# Reading a minibinder's interface with a phosphoribosyltransferase domain

The target is a phosphoribosyltransferase domain-containing protein from Candidatus Saccharibacteria. All structures and binding effects described here are predicted, not measured.

Target sequence: MYFTDRMALGNKLADTLTNVRGTDAVLVCMKPSSMMVAVGMAIKLRAWILPLFYEKLTNPLDTTAKLGALEQSGEFCLNPSITENDYEYIKQEFMAQIEDQKREAMSRLNQAVNEYHGTTDPHILNNRTVILVGDVMMNSLELEVAKLLLKPLTPHRVYGAVGNVTIDVSEQFRINTDESIILDVLPSSVMGEDHYFENQDIYSDEEKQKLAVYIAQYWA

Starting binder: MSSSFSAAAARAAAQFEEAVKELNEDDDLTKEQKKNIKGFLVYGFLYLVDNGDDDDDDDDDRRRR

Modelled complex:
């Protein structure tokens, strides 16, 4: 399924969830790429947004892939694409690299949490309708992180809301939510995640610096 | 707005401005909801600047530029 941009995706998801409009729902934004999806939904549903705070670790056997993520509390969540046997081998062979990565990831994670302009307390999810928001998901790692976040909590009801997912990811949404809105189930993951959007969000380092200065002026 | 923005940066700045304007003009959102969404917007764009080279995409066959 194709969209003009991620905000258009968010508007479409909100149209399927009109029953939660004005219920003080909280959107958990599972991926940085889903930022504008969550914004579009929050406006239409009159909902709140909580980012999912995590930092990914690189797989030392395949540096183009992720080993897993550290969640806000410091717990490690293994990438679902990695078997327990492969993880034990990786851990045994690369312990020092993994521990270095965990330390660096925890530092970045603490910085992101400290710099966030809003609550970072996941207890705001208790007794609330929670909507786990994504854009295009070819892997369920972020959903596993969200599951870990929710495990000690008592939400009233947990929805998933996502545009395009692979079959395996769709099954994980069904298992881990009370109800999920999935706009399209993809037959494979051969296309990149930005493929499903007409407008691309890719910036040079110079452009990023100009954006940072511009945004800082707004917040001052 | 500065005229020194590149075309891509100008588009991103315009998207941010449009979102902030839409939030400020909305009559249905409470002041606290607007503050929450605006703070998240600022965070999201600043996160993009800080972590853009290490893109959080977990798809190995992502399109190249």
């Amino acid at each position: 399924m194709y969209f003009t941009d991620r905000m258009a995706l968010g508007n479409k998801l909100a149209d399927t969830l009109t029953n939660v409009r004005g219920t003080d729902a909280v959107l958990v934004c599972m991926k940085p790429s889903s930022m504008m999806v969550a914004v579009g939904m929050a406006i239409k549903l009159r909902a709140w947004i909580l980012p999912l705070f995590y930092e990914k670790l690189t797989n030392p056997l395949d540096t183009t892939a992720k080993l897993g993520a550290l969640e806000q509390s410091g717990e490690f969540c293994l990438n679902p694409s990695i078997t327990e046997n492969d993880y034990e081998y990786i851990k045994q062979e690369f312990m020092a690299q993994i521990e270095d990565q965990k330390r660096e990831a925890m530092s970045r994670l603490n910085q992101a949490v400290n710099e966030y302009h809003g609550t970072t307390d996941p207890h705001i999810l208790n007794n609330r309708t929670v909507i786990l928001v994504g854009d295009v998901m070819m892997n369920s790692l972020e959903l596993e992180v969200a599951k870990l976040l929710l495990k000690p909590l008592t939400p009233h009801r947990v929805y998933g809301a996502v545009g395009n997912v692979t079959i395996d990811v769709s099954e994980q949404f069904r298992i881990n939510t009370d109800e999920s809105i999935i706009l399209d189930v993809l037959p494979s993951s051969v296309m990149g995640e930005d493929h499903y959007f007409e407008n691309q969000d890719i910036y040079s380092d110079e452009e990023k610096q100009k954006l940072a200065v511009y945004i800082a002026q707004y917040w001052a | 707005m500065s005229s020194s923005f590149s075309a891509a940066a100008a588009r991103a700045a315009a998207q941010f401005e449009e979102a902030v304007k839409e939030l400020n003009e909305d009559d249905d959102l409470t002041k606290e909801q607007k503050k929450n969404i605006k703070g998240f917007l600022v965070y999201g764009f600043l996160y993009l600047v800080d972590n853009g080279d290490d893109d959080d995409d977990d798809d190995d066959d992502r399109r190249r530029r």

The 65-residue binder has two helices and a largely acidic tail. Helix 1 lies along target Y203, L211, Y214 and Y218. Helix 2 runs past target W48 and across a hydrophobic surface that includes M35, M36, I215 and W219, while the loop between the helices meets target R46. Each candidate mutates the running best, initially this design.

## Helix 1, the loops and position 39

Binder E17 hydrogen-bonds to target Y214 and touches Y218, while binder D61 grazes target S189. What do E17D and D61E do together?

Result: Predicted affinity holds steady, and the starting design stays. D17 keeps the hydrogen bond but loses Y218, and E61 reaches target M138, V190 and M191.

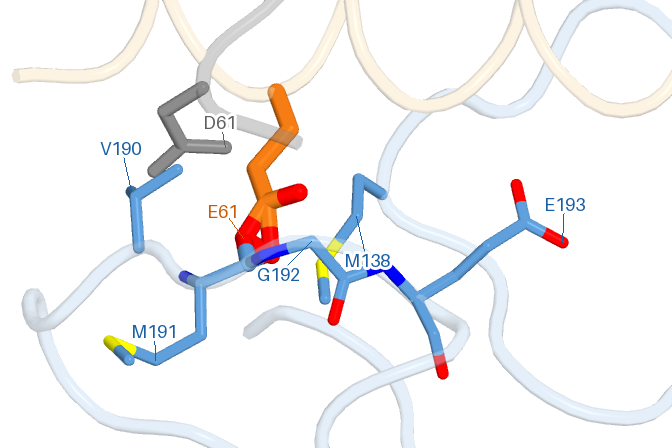
D61E is shown near target M138, V190 and M191, with the old side chain gray, the new one orange and target residues blue. The close-ups each come from a single predicted structure, whose polar contacts are dashed; the text goes by what most predictions agree on, which may be fewer bonds.

Binder F5 rests against target K210, and binder D28 against target R46. How does the pair F5V and D28V fare?

Result: It is predicted to be harmless but no help, and is dropped. V5 only brushes target E207 and K210, and V28 still meets R46, suggesting that neither original side chain is essential.

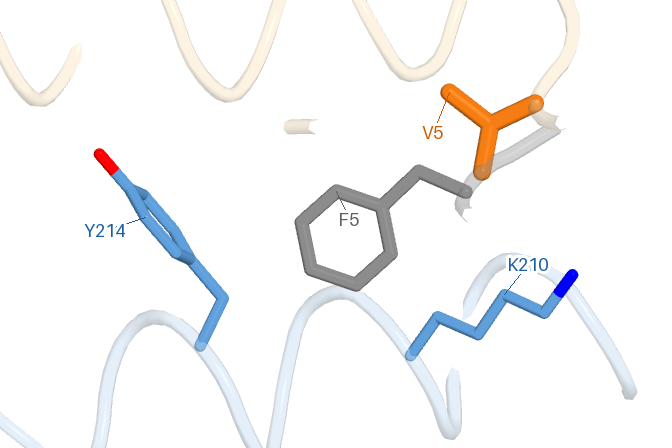
F5V is shown with target K210 and Y214.

Binder D28 adjoins target R46, and binder G39 hardly reaches target Y116, H117 and W219. What follows from D28Q with G39F?

Result: Predicted affinity rises, and this candidate becomes the running best. Q28 hydrogen-bonds to R46, F39 lies against target H117, G118 and W219, and binder Y43 and L46 also gain W219. Replacing glycine may both fill space and steady the helix, but neither mutation can take the credit alone.

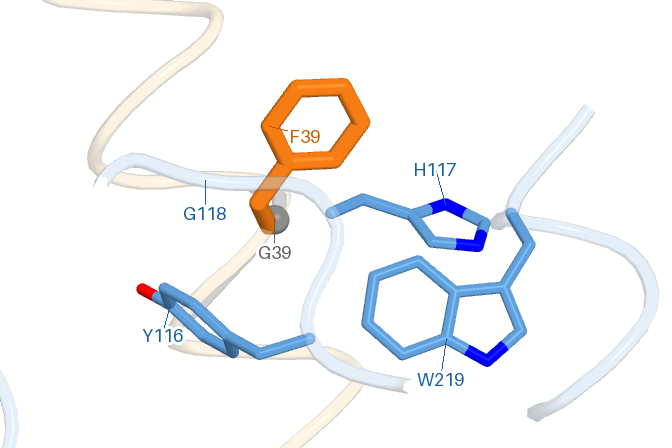
G39F is shown with target Y116, H117, G118 and W219.

Binder Q15 contacts target M36, and binder D60 skims target T64. Do Q15R and D60T matter?

Result: The calculation is indifferent, so neither is kept. R15 forms a salt bridge with target D5, while T60 has no lasting partner. An exposed salt bridge may add little, since water competes for both charges.

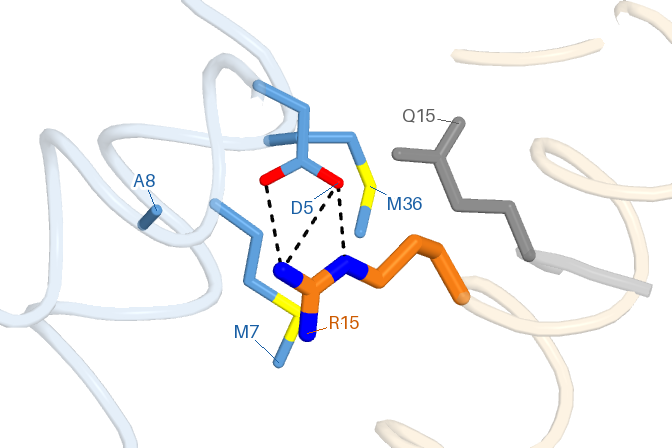
Q15R is shown with target D5, M7, A8 and M36.

Binder S2 makes no consistent contact with the target. What about S2L?

Result: Predicted binding is essentially unchanged, and serine stays. L2 finds no partner either, so its hydrophobic side chain presumably has nothing to bury itself against.

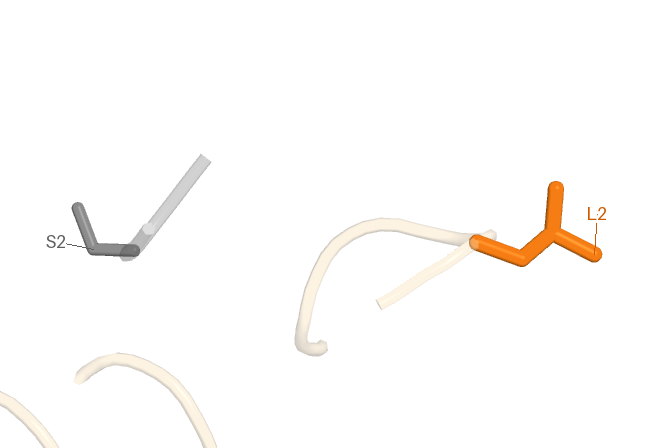
S2L is shown with no target residue close enough to draw.

Binder A19, in helix 1, lightly touches target M36, and binder D59 grazes target S189, M191 and G192. How do A19P and D59P affect the complex?

Result: They are predicted to destabilize it and are discarded. P19 meets target M7 and M36, and P59 meets target V190, but the binder shifts and its S6 and A9 lose contacts with target E207. Proline lacks the backbone hydrogen a helix needs, making A19P the likelier cause, though it is not tested alone.

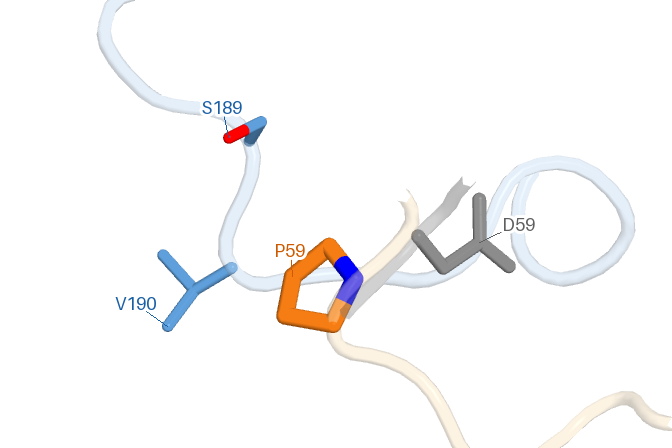
D59P is shown with target S189 and V190.

Binder R11 forms a salt bridge with target D201 and hydrogen-bonds to the backbone of Q200. Binder F39 covers target H117, G118 and W219. What happens with R11K and F39A?

Result: Predicted affinity barely moves, and the running best stands. K11 hydrogen-bonds to target N199 instead, and A39 retains only H117. Unless the mutations offset each other, the ring at 39 is dispensable, so its bulk may not explain the earlier gain.

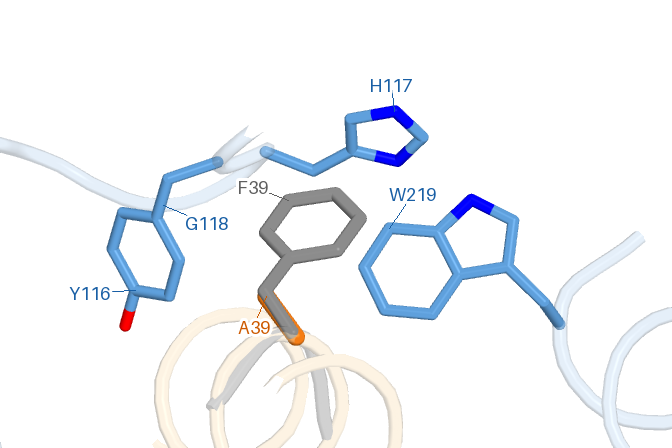
F39A is shown with target Y116, H117, G118 and W219.

## The middle of helix 2

Binder F45 sits against target M35, M36 and I215. What does F45A do?

Result: This single mutation is predicted to strengthen binding and joins the running best. A45 keeps only I215. Binder Q15 gains target F3, while helix 1 loses contacts with target Y203 and E207. These contacts do not explain the gain, though the ring may have been too bulky for the helices to settle well.

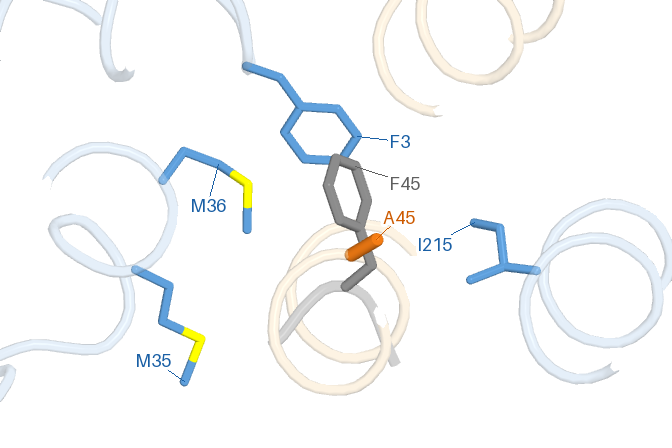
F45A is shown with target F3, M35, M36 and I215.

Binder F39 still lies against target H117, G118 and W219. How does F39I compare?

Result: The calculation favors neither, and phenylalanine remains. The binder moves, and I39 trades W219 for target Y116. As with alanine, the position appears tolerant.

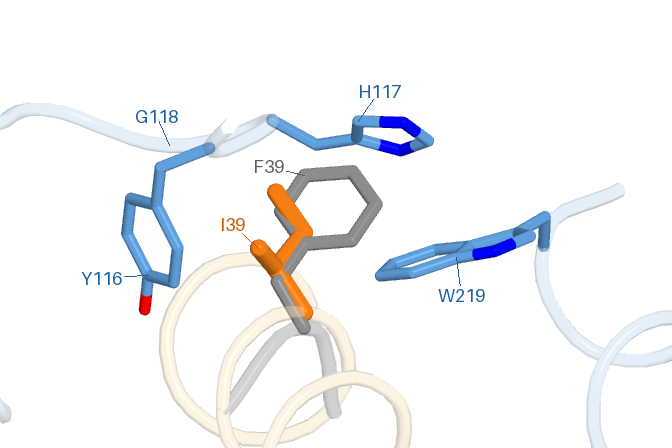
F39I is shown with target Y116, H117, G118 and W219.

Binder V42 nestles against target Y218 and W219. What is the effect of V42A?

Result: Predicted affinity falls, so valine stays. A42 keeps W219 but loses Y218, and the binder repositions, breaking the salt bridge between its R11 and target D201. Alanine is probably too small to span both aromatic rings.

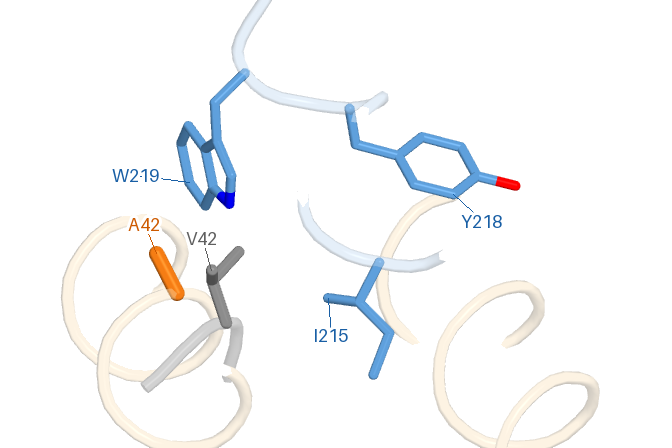
V42A is shown with target I215, Y218 and W219.

Binder Y43 touches target M35, Y116 and W219, and binder L48 touches target F3. What comes of Y43Q with L48E?

Result: The pair is predicted to stabilize the complex, and both are carried forward. Q43 keeps only M35, and E48 lies beside target M36. The binder resettles, its D26 forming a salt bridge with target R46, its K35 reaching W219 and its K38 reaching Y218. Shedding bulk may permit this seating, but the two contributions cannot be separated.

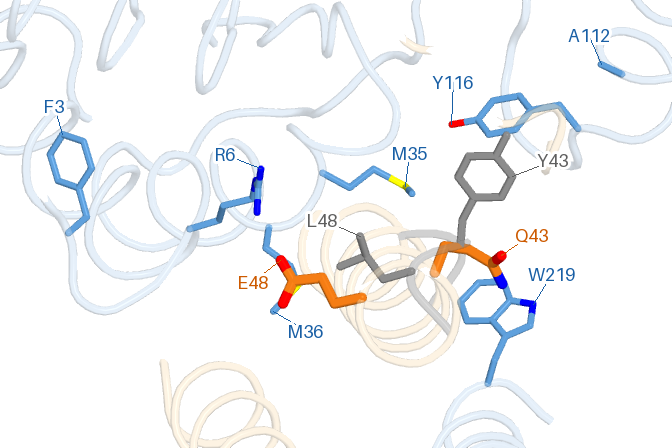
Y43Q and L48E are shown amid target residues including F3, M35, M36, Y116 and W219.

## The tail and the helix faces

Binder Q15 now just brushes target N199, and binder D53 skims target D194, I202 and K208. Do Q15I and D53T change anything?

Result: No real change is predicted, and both are left behind. I15 remains at the fringe, and T53 has no regular partner. Binder Q28 loses its hydrogen bond to target R46, suggesting that this bond is not decisive.

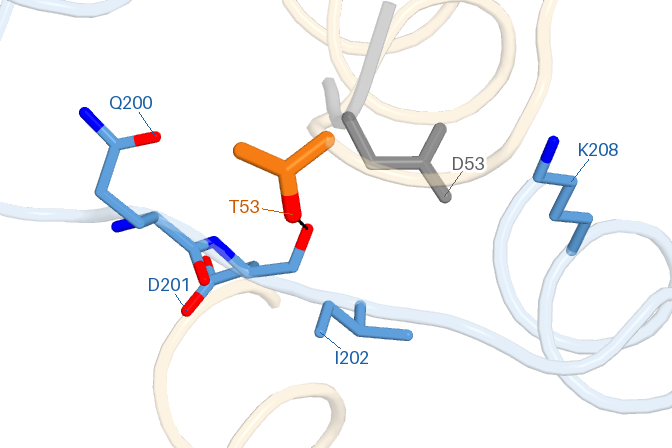
D53T is shown with target Q200, D201, I202 and K208.

Binder V42 contacts target I215, Y218 and W219, while binder D54 has no stable contact. How do V42I and D54G fare?

Result: They are predicted to be harmless, without displacing the running best. I42 loses I215 but holds both aromatic rings, which alanine did not, and G54 stays unengaged. Either branched side chain seems sufficient.

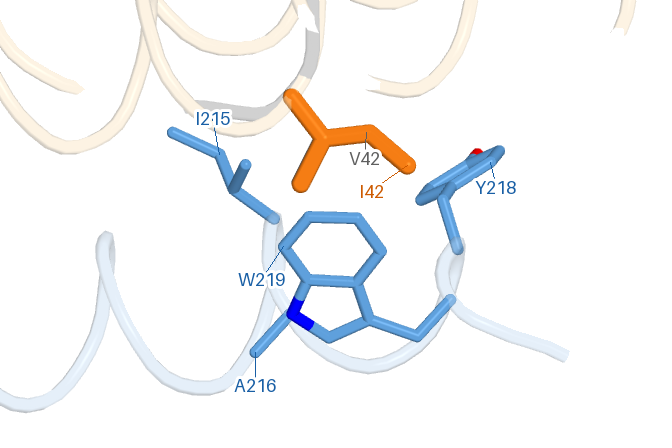
V42I is shown with target I215, A216, Y218 and W219.

Binder Q43 touches target M35, and binder D55 has no persistent partner. What do Q43F and D55K bring?

Result: Predicted affinity falls sharply, and the candidate is set aside. F43 reaches target F53, A112 and Y116, while K55 remains unpaired. The binder shifts, and its K35 loses target W219. A ring at 43 may force a poorer seating, consistent with the gain when tyrosine was replaced, although the tail's charge reversal could contribute.

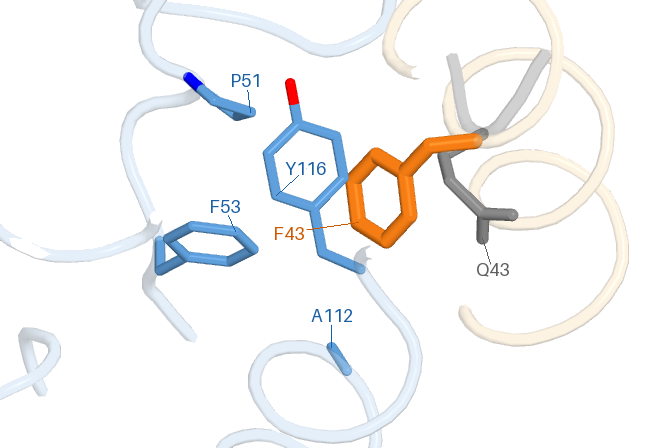
Q43F is shown with target P51, F53, A112 and Y116.

Binder K35 lies along target W219, and binder D54 remains unengaged. What about K35R with D54G?

Result: Predicted affinity stays level, and neither is adopted. R35 keeps W219, probably because both long, positive side chains suit an aromatic face. G54 again finds no partner.

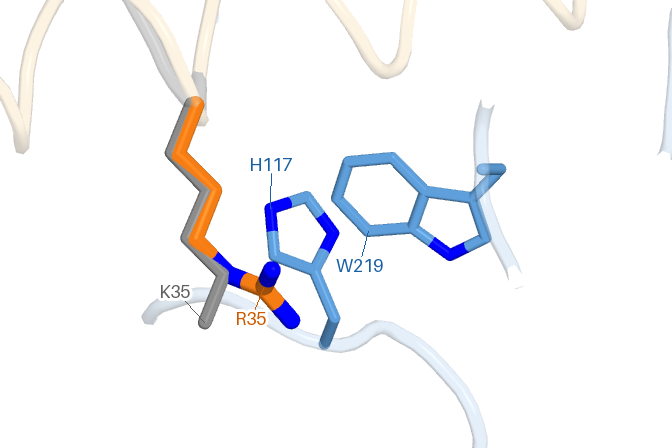
K35R is shown with target H117 and W219.

## The whole interface

The overall best carries D28Q, G39F, Y43Q, F45A and L48E. The calculation strongly favors it over the start and is confident in its modelled interface.

Final binder: MSSSFSAAAARAAAQFEEAVKELNEDDQLTKEQKKNIKFFLVQGALYEVDNGDDDDDDDDDRRRR

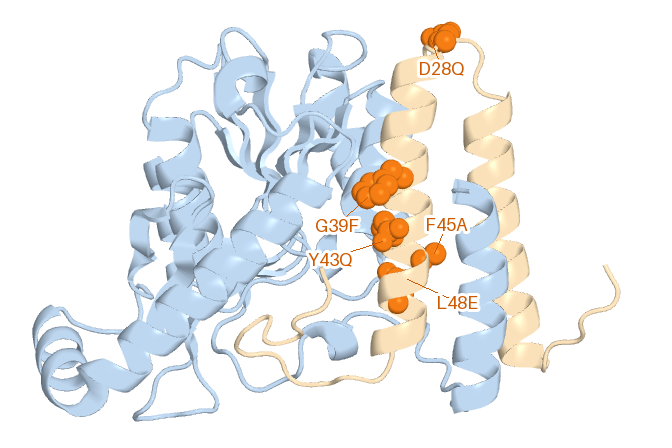
The final complex shows the target in pale blue, the binder in pale orange and the side chains that differ from the start as orange spheres.

The predictions favor a binder whose helix 2 fits the target's hydrophobic surface without excess bulk. Binder F40, L41 and L46 cover target M35, M36, V39 and I215, and in helix 1, F16 and V20 meet target Y218, though none of these is tested by mutation. Position 42 wants a branched hydrophobic side chain, valine or isoleucine, against target Y218 and W219, while position 45 prefers alanine to phenylalanine beside target I215.

Polar Q43 and E48 are favored as a pair, as are Q28 beside target R46 and F39 beside target H117, although 39 also accepts alanine or isoleucine. Lysine or arginine suits position 35, and most changes at the binder's ends have little predicted effect. The calculations argue against alanine at 42 and, less certainly because other mutations accompany them, against an aromatic ring at 43 and proline within helix 1.